Engineer: How does a nanobody grip exposed beta strands where greasy side chains lie among charged ones? That is the problem posed by this site on a putative invasin/intimin cell-adhesion protein from unclassified Caudoviricetes.

The target sequence, possibly a single domain, is: MSCKDKGRTGTLGAGTIFSVSYDCGDSFVVVPGMTAIGAFGGQAETVETTAIDDTARTYIGALETPAQKNFTGNYRPENDEQQQFYQAGRSKDRVRIRVMFPTKPRTVSEQDVALLGFQVNEPTAEGVLTFTVNGQATGKADWFSVPYVPVMSLTFDPKTLTGVVGGTAQLNPVIEPANATDKRVRYMSTNPDVASVDSTNGTVKYKSVGETDIIGVSEDGDFSETVKVTVNAAPAP

The starting nanobody is: QVQLVESGGGLVQVGGSLRLSCVVSGSVSSGFRRGWYRQAPGKRREMVADIESDGLEFYAGSVKGRFTISRDNAKKTSYLQMNNVKPEDTGVYYCRLKSSDTYWGQGTQVTVSS

In silico complex, binder last:
């Protein structure tokens, strides 16, 4: 029998941006597919303060225990940004987590976290795989606001791709204005048997001879544009 | 077992409107991606619209601005609102549910008459 802290889980709503800094806050990498932050464990416990010498306990500040955090997302093992994050969890790296909320102005939370591990969670009844990176906050969260600059257009340059079976390409979205706050684009192929695309990083793989479209949609403002893709047979060896 | 049932298909005049529904039976979560595909005679099945679990919508260029996808997770239903239909919209419309597996409905015929 055990009493477990059940914790509290905050769901990350639409328009929330989850980012990780591996360089002490100098730069941040967006990690796609993150769905929840759970917090549990360490409420500060009152240290027993009898007539004994409490000086060392007072200096340690033993009244607060850093909260443990669980960062949960939809598992995308081929996504480089997720791989970086859960490998940092496996390596037990110290990182800075940034969550940017879809407010005007954008409310931002940043917090230093010592990562503790990584696990792929048991599939749900619907077969959805999720992963969790565990961590322990090493300080208070910083809260601040940033200006919101909306996306006004999405285009692609080039607007067409041509390649051969087995090849790859990278989409180049062009967001205006260049200083837009949320420049994320999500992708979908209208026929992934001809050409597939990673939904968040825009990497295209040419699968079979034919033509298809790849649709990009800006997460801010729902601007939608199409890239036409032609896949040719690979040259004979 | 997961089953998808489309309804709302039929005959519609050019410029008219039609609303397709897709009800999912069985145990599924609200986290699934839902889509609509169509197959015109003599052509391959192609994506028309898709809606992600977080509500982000994708549309084929041929229907953008005319069709709207939506979902009602409480009813386990997705919808395709087809406005200002054109003859090229004629075909069999299939709903799709994507999780770790892909599930397809049986299809509903939409015929646009001039």
């Amino acid at each position: 029998m055990s009493c477990k802290d059940k914790g509290r889980t905050g769901t990350l709503g639409a328009g929330t941006i989850f980012s990780v800094s591996y360089d002490c806050g100098d730069s941040f990498v967006v990690v796609p597919g993150m769905t929840a932050i759970g917090a549990f464990g360490g409420q500060a416990e009152t240290v027993e303060t009898t007539a004994i010498d409490d000086t060392a306990r007072t200096y340690i500040g033993a009244l607060e225990t850093p909260a443990q955090k669980n960062f949960t997302g939809n598992y995308r093992p081929e996504n480089d940004e997720q791989q970086q994050f859960y490998q940092a969890g496996r390596s037990k790296d110290r990182v800075r987590i940034r969550v940017m909320f879809p407010t005007k102005p954008r409310t931002v939370s940043e917090q230093d976290v010592a990562l503790l591990g990584f696990q792929v969670n048991e599939p749900t009844a619907e077969g959805v795989l999720t992963f969790t990176v565990n961590g322990q906050a090493t300080g208070k969260a910083d809260w601040f606001s940033v200006p919101y600059v909306p996306v006004m257009s999405l285009t692609f340059d080039p607007k067409t791709l041509t390649g051969v079976v087995g090849g790859t390409a990278q989409l180049n979205p062009v967001i205006e204005p260049a200083n837009a706050t949320d420049k994320r684009v999500r992708y979908m192929s209208t026929n992934p048997d001809v050409a597939s695309v990673d939904s968040t990083n825009g990497t295209v793989k040419y699968k079979s001879v034919g033509e298809t479209d790849i649709i990009g949609v800006s997460e801010d403002g729902d601007f939608s544009e199409t890239v036409k893709v032609t896949v040719n047979a690979a040259p004979a060896p | 077992q997961v089953q998808l049932v489309e309804s709302g298909g039929g005959l519609v005049q050019v410029g008219g409107s039609l609303r397709l529904s897709c009800v999912v039976s069985g145990s599924v979560s609200s986290g699934f991606r839902r889509g609509w595909y169509r197959q015109a005679p003599g052509k391959r099945r192609e994506m028309v619209a898709d809606i992600e679990s977080d509500g982000l919508e994708f549309y084929a260029g041929s229907v953008k601005g005319r069709f709207t996808i939506s979902r009602d997770n409480a009813k386990k239903t997705s919808y395709l609102q087809m406005n200002n239909v054109k003859p090229e919209d004629t075909g069999v419309y299939y709903c799709r549910l994507k999780s770790s597996d892909t599930y397809w409905g049986q299809g509903t015929q939409v015929t646009v008459s001039s």

Analyst: Every structure and binding verdict here comes from prediction, not measurement. Numbering is sequential along each chain, not an antibody scheme.

The binder's CDR2 lies against the strands, with Leu56 and Phe58 on a patch that includes the target's Arg186 and Val217, and Asp54 salt-bridged to Arg186. The binder's Arg33, Met47 and Asp50 gather around the target's Met188. Each mutant is compared with the template, meaning the best design so far.

Engineer: The first mutant has alanine in place of Ser29, tyrosine in place of Glu52 and phenylalanine in place of Leu56. What do those positions touch?

Analyst: Ser29, in CDR1, rests against the target's Glu126. Glu52 grazes Arg186 and Met188, and Leu56 lies on Arg186 and Val217. The combination is predicted to destabilize the complex. No reliable pose emerges, so the new contacts are unknown. Two added rings may crowd the area around Arg186.

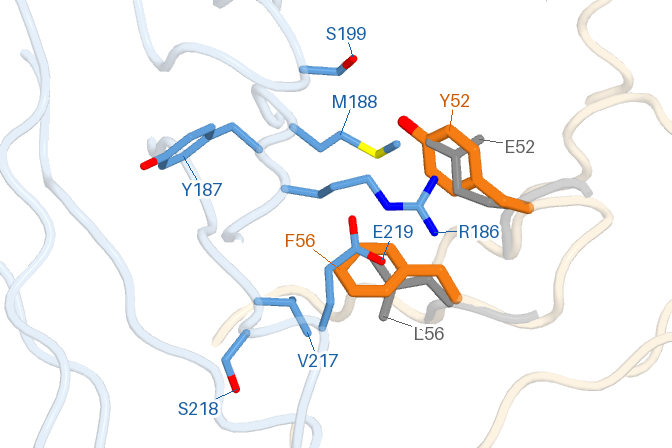
Phenylalanine in place of Leu56 and tyrosine in place of Glu52, overlaid on the template's pose near Arg186, Met188 and Val217, with old side chains gray, new ones orange and target residues blue. In every panel, a dashed line is a polar contact in that particular model; a bond that most other predictions lack is treated as absent in the text.

Engineer: What about glutamine in place of Leu56, with histidine in place of Ser27?

Analyst: Ser27, in CDR1, has no lasting contact, while Leu56 covers Val217 and part of Arg186. Predicted affinity decreases, and the binder's placement becomes uncertain. A polar amide may suit that surface less than leucine does, though the histidine could also contribute.

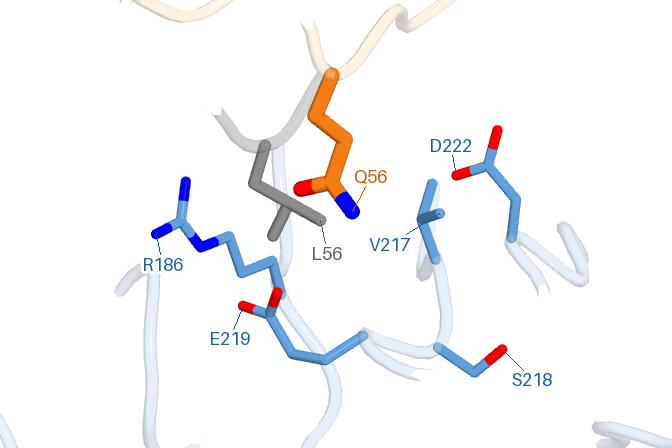
Glutamine in place of Leu56, near the target's Arg186, Val217 and Glu219.

Engineer: Suppose we take glutamate in place of Asp54 and tyrosine in place of Phe58.

Analyst: Asp54 pairs with Arg186 but also sits near the like-charged Glu219. Phe58 spreads across the target's Arg186, Tyr187, Met188, Ile215 and Val217. These replacements are computed to be unfavorable, leaving no dependable pose. Both are conservative, but a longer acid could disturb the salt bridge, and a hydroxyl could be costly to bury.

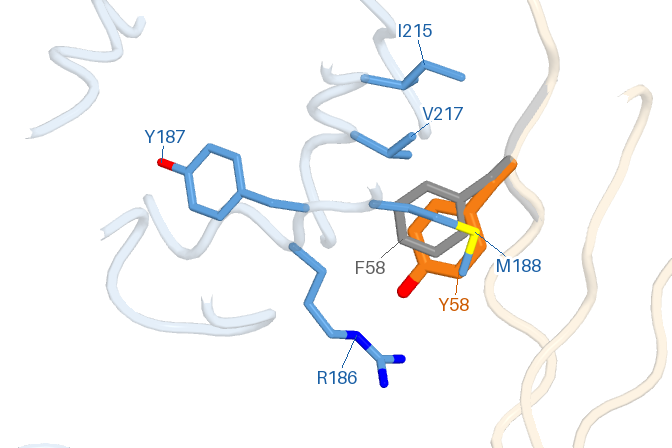
Tyrosine in place of Phe58, overlaid on the template's pose beside Arg186, Met188, Ile215 and Val217.

Engineer: And isoleucine in place of both Phe32 and Phe58, with aspartate in place of Glu57?

Analyst: Phe32, in CDR1, brushes the target's Val128, and Glu57 brushes Val217. Phe58 is central to the strand patch. The modelled interface deteriorates, and the docking is unresolved. Isoleucine is hydrophobic, but its branched shape probably cannot cover what a flat ring covers.

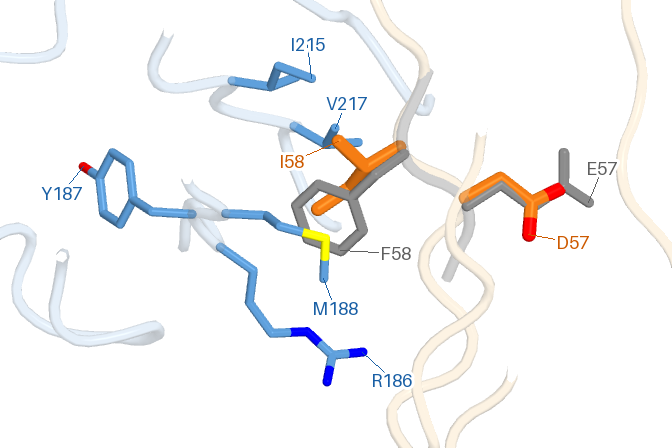
Isoleucine in place of Phe58 and aspartate in place of Glu57, overlaid on the template's pose near Arg186, Ile215 and Val217.

Engineer: Next comes phenylalanine in place of Ser29, tyrosine in place of Phe32 and leucine in place of Phe58.

Analyst: The CDR1 pair meets the target's loop residues Glu126 and, lightly, Val128, while Phe58 lies on the strands. This mutant is predicted to be deleterious. Its contacts cannot be assigned, but leucine may underfill the space at 58, or the added bulk may displace CDR1.

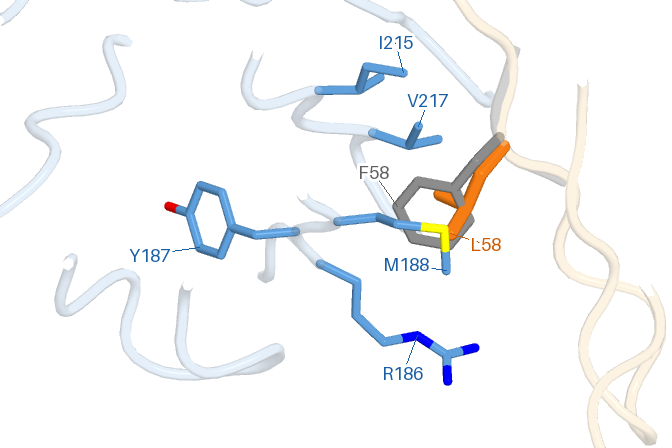
Leucine in place of Phe58, overlaid on the template's pose against Met188, Ile215 and Val217.

Engineer: How does arginine in place of Leu56 fare, together with tyrosine in place of Ser99?

Analyst: Leu56 leans on Arg186 and Val217, and Ser99, in CDR3, has no regular partner. The pair is predicted to destabilize the complex, with no trustworthy pose. The target's Glu219 is nearby, but so is Arg186, so charge repulsion and lost hydrophobic packing are both plausible.

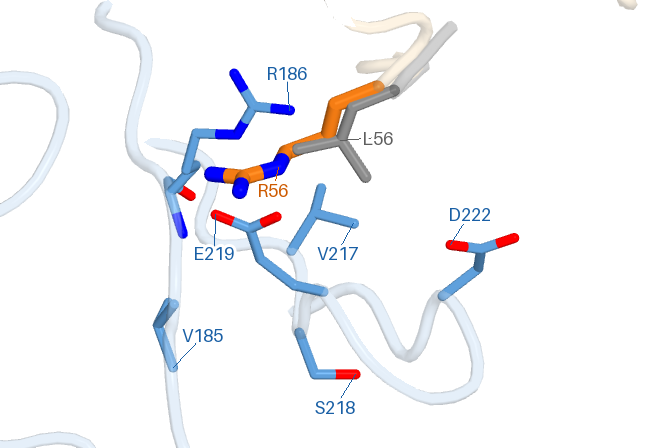
Arginine in place of Leu56, overlaid on the template's pose near Arg186, Val217, Glu219 and Asp222.

Engineer: Take tyrosine in place of Phe32 and leucine in place of Phe58 again, now with asparagine in place of Ser99.

Analyst: Of the original residues, only Phe58 touches the target extensively; Phe32 skims Val128, and Ser99 stays free. Predicted affinity decreases, and the pose is again uncertain. Ser29 is intact here, so the earlier phenylalanine at 29 is not needed for a loss. I suspect the leucine, although Tyr32 accompanies it both times.

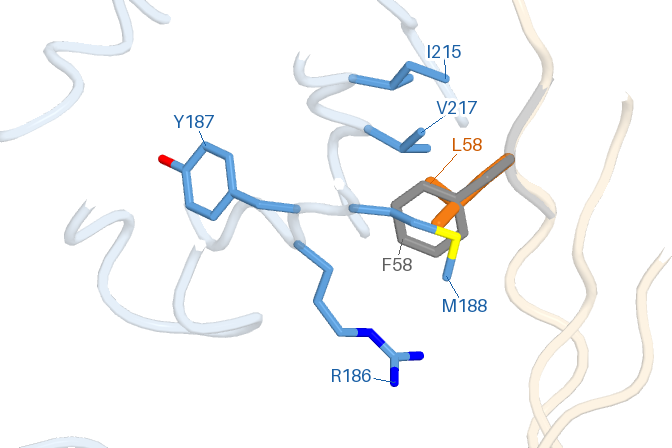
Leucine in place of Phe58, overlaid on the template's pose with Arg186, Tyr187, Met188, Ile215 and Val217.

Engineer: What happens with aspartate in place of both Ser27 and Phe58?

Analyst: Ser27 holds nothing steadily, whereas Phe58 covers Met188, Ile215 and Val217. The change is computed to be unfavorable, and no clear binding mode appears. Even with Arg186 close, a carboxylate would probably shed water there for little return.

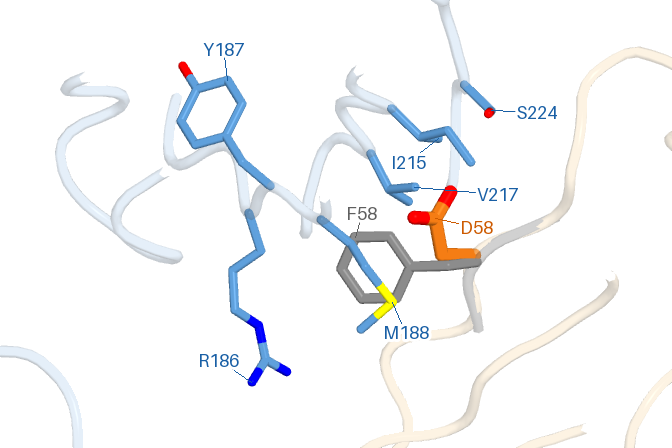
Aspartate in place of Phe58, overlaid on the template's pose near Arg186, Met188, Ile215 and Val217.

Engineer: And aspartate in place of Leu56, with leucine in place of Tyr59?

Analyst: Leu56 sits on Arg186 and Val217, and its CDR2 neighbor Tyr59 just reaches Ile215. The modelled interface deteriorates, without a convincing pose. Aspartate gives up nonpolar surface and adds negative charge near the binder's Asp54 and the target's Glu219, which may outweigh any attraction to Arg186.

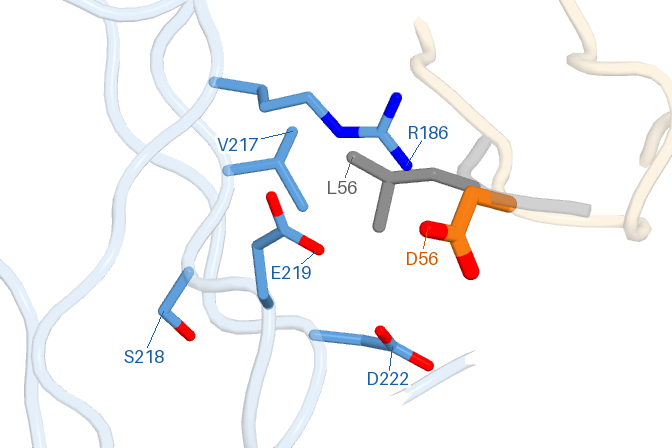
Aspartate in place of Leu56, overlaid on the template's pose near Arg186, Val217 and Glu219.

Engineer: Consider asparagine in place of Gly31 and alanine in place of Glu57.

Analyst: Gly31, in CDR1, has no persistent contact, and Glu57 only grazes Val217. Predicted affinity increases greatly, and this mutant becomes the template. Asn31 still finds no steady partner, and Ala57 still grazes Val217, so contacts do not explain the gain. Removing an acid near a site bearing Glu219 and Asp222 may help, or asparagine may restrain CDR1. Neither replacement is tested alone.

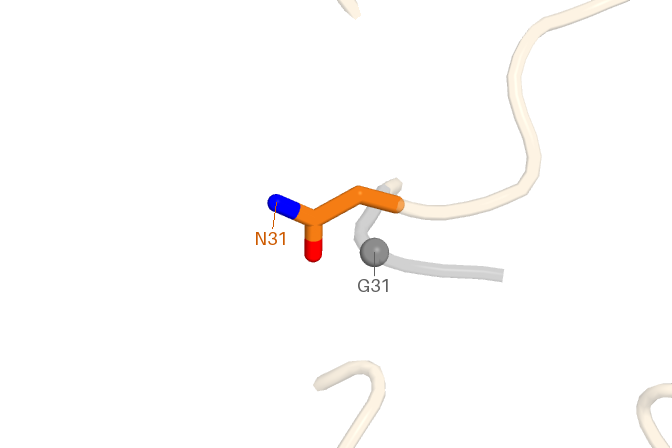
Asparagine in place of Gly31, with no target residue close enough to draw.

Engineer: On that template, what about arginine in place of Ser30 and methionine in place of Phe58?

Analyst: Ser30, in CDR1, lightly touches Glu126, and Phe58 still spans the strand patch. This mutant is predicted to be strongly deleterious, and its placement is unreliable. Flexible methionine may be a poor substitute for a rigid ring, and any attraction between Arg30 and Glu126 does not rescue the pair.

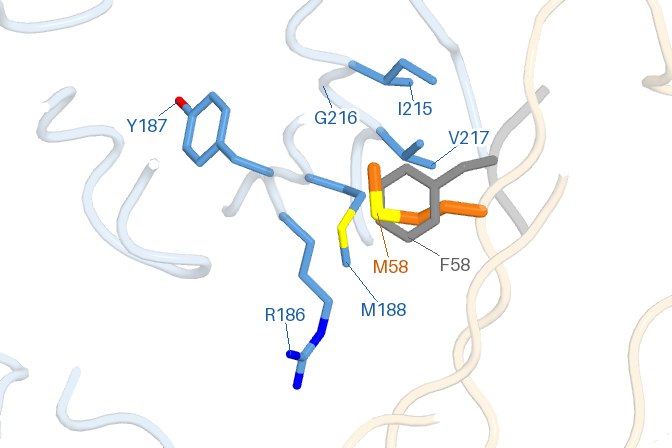
Methionine in place of Phe58, beside the target's Arg186, Met188, Ile215 and Val217.

Engineer: Then methionine in place of Arg34, lysine in place of Phe58 and serine in place of Thr102?

Analyst: Arg34 in CDR1 and Thr102 in CDR3 lack stable contacts, so only Phe58 engages the target. The set is predicted to destabilize the complex severely, with no credible pose. Lysine would put a positive charge on a nonpolar patch beside Arg186, a likely cause, though the other replacements could alter the binder's own structure.

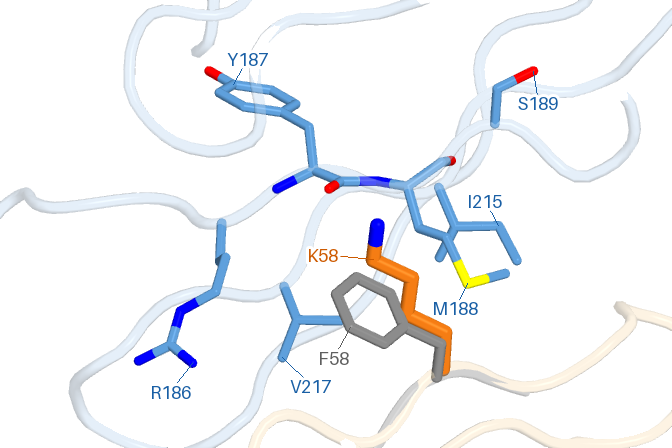
Lysine in place of Phe58, overlaid on the template's pose near Arg186, Met188, Ile215 and Val217.

Engineer: What of glycine in place of both Lys98 and Ser100, with aspartate in place of Thr102?

Analyst: All are in CDR3, and none touches the target consistently. The combination is predicted to be beneficial and becomes the template, keeping Asn31 and Ala57. The new residues make no steady contact either, so the cause is unclear. A change in loop shape or overall charge is possible.

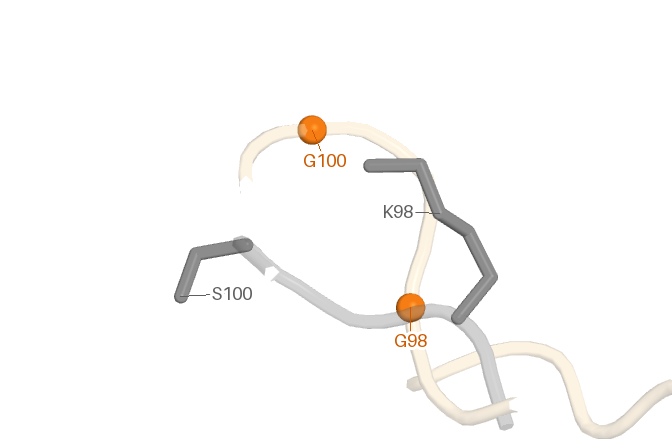
Glycine in place of Lys98 and Ser100, with no target residue within drawing range.

Engineer: And glycine in place of both Ser29 and Arg33, with glutamate in place of Asp50?

Analyst: Ser29 rests on Glu126, while Arg33 in CDR1 and Asp50 in CDR2 press against Met188. This mutant is predicted to be neutral, so the template stays. Gly29 only skims Glu126, Gly33 loses Met188, and Glu50 keeps that contact. The lost contacts may matter little, or the longer glutamate may compensate.

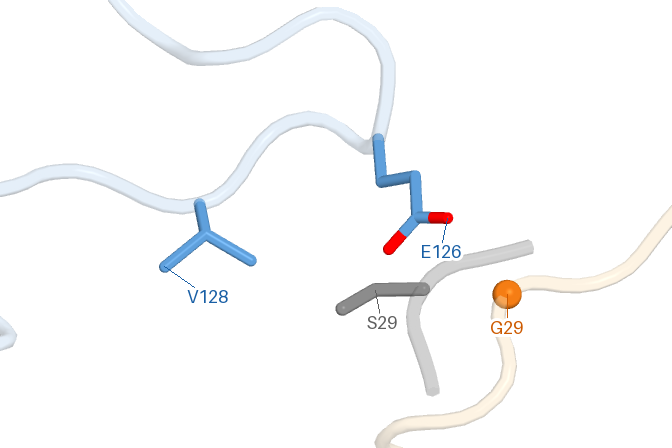
Glycine in place of Ser29, near the target's Glu126 and Val128.

Engineer: Which design is best overall?

Analyst: The one carrying Asn31, Ala57, Gly98, Gly100 and Asp102. Its predicted affinity is far above that of the starting design, and its modelled interface is confident.

Its sequence is: QVQLVESGGGLVQVGGSLRLSCVVSGSVSSNFRRGWYRQAPGKRREMVADIESDGLAFYAGSVKGRFTISRDNAKKTSYLQMNNVKPEDTGVYYCRLGSGDDYWGQGTQVTVSS

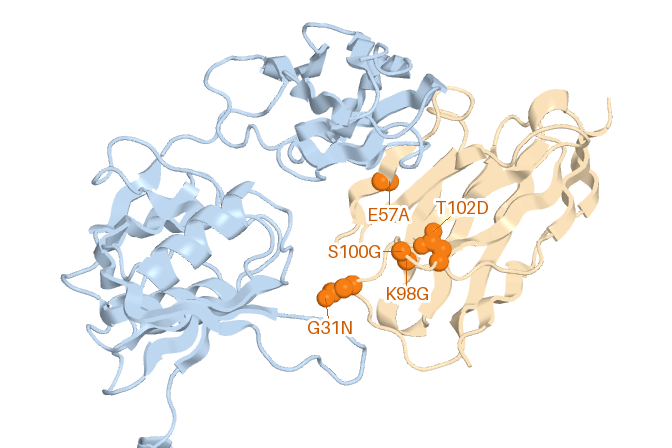
The final complex, with the target pale blue, the binder pale orange and side chains that differ from the start as orange spheres.

Engineer: So what does this target want from a binder?

Analyst: The predictions favor a flat, nonpolar phenylalanine at 58 over the target's Met188, Ile215 and Val217, and a medium-sized aliphatic leucine at 56 against Arg186 and Val217. Every mutant altering either fares worse, though always alongside other replacements. The best design also keeps Asp54's salt bridge to Arg186, framework Lys64's hydrogen bond to the backbone of Ser224, and framework Met47 on Met188, Thr190 and now Ile215. The framework contacts are untested.

Binder positions 29, 33 and 50 appear more tolerant, at least when changed together. The predicted gains come from the margins: Asn31 with a small, uncharged residue at 57, and a glycine-rich CDR3 with Asp102. The predictions argue against charge, added polarity or a different hydrophobic shape at 56 and 58.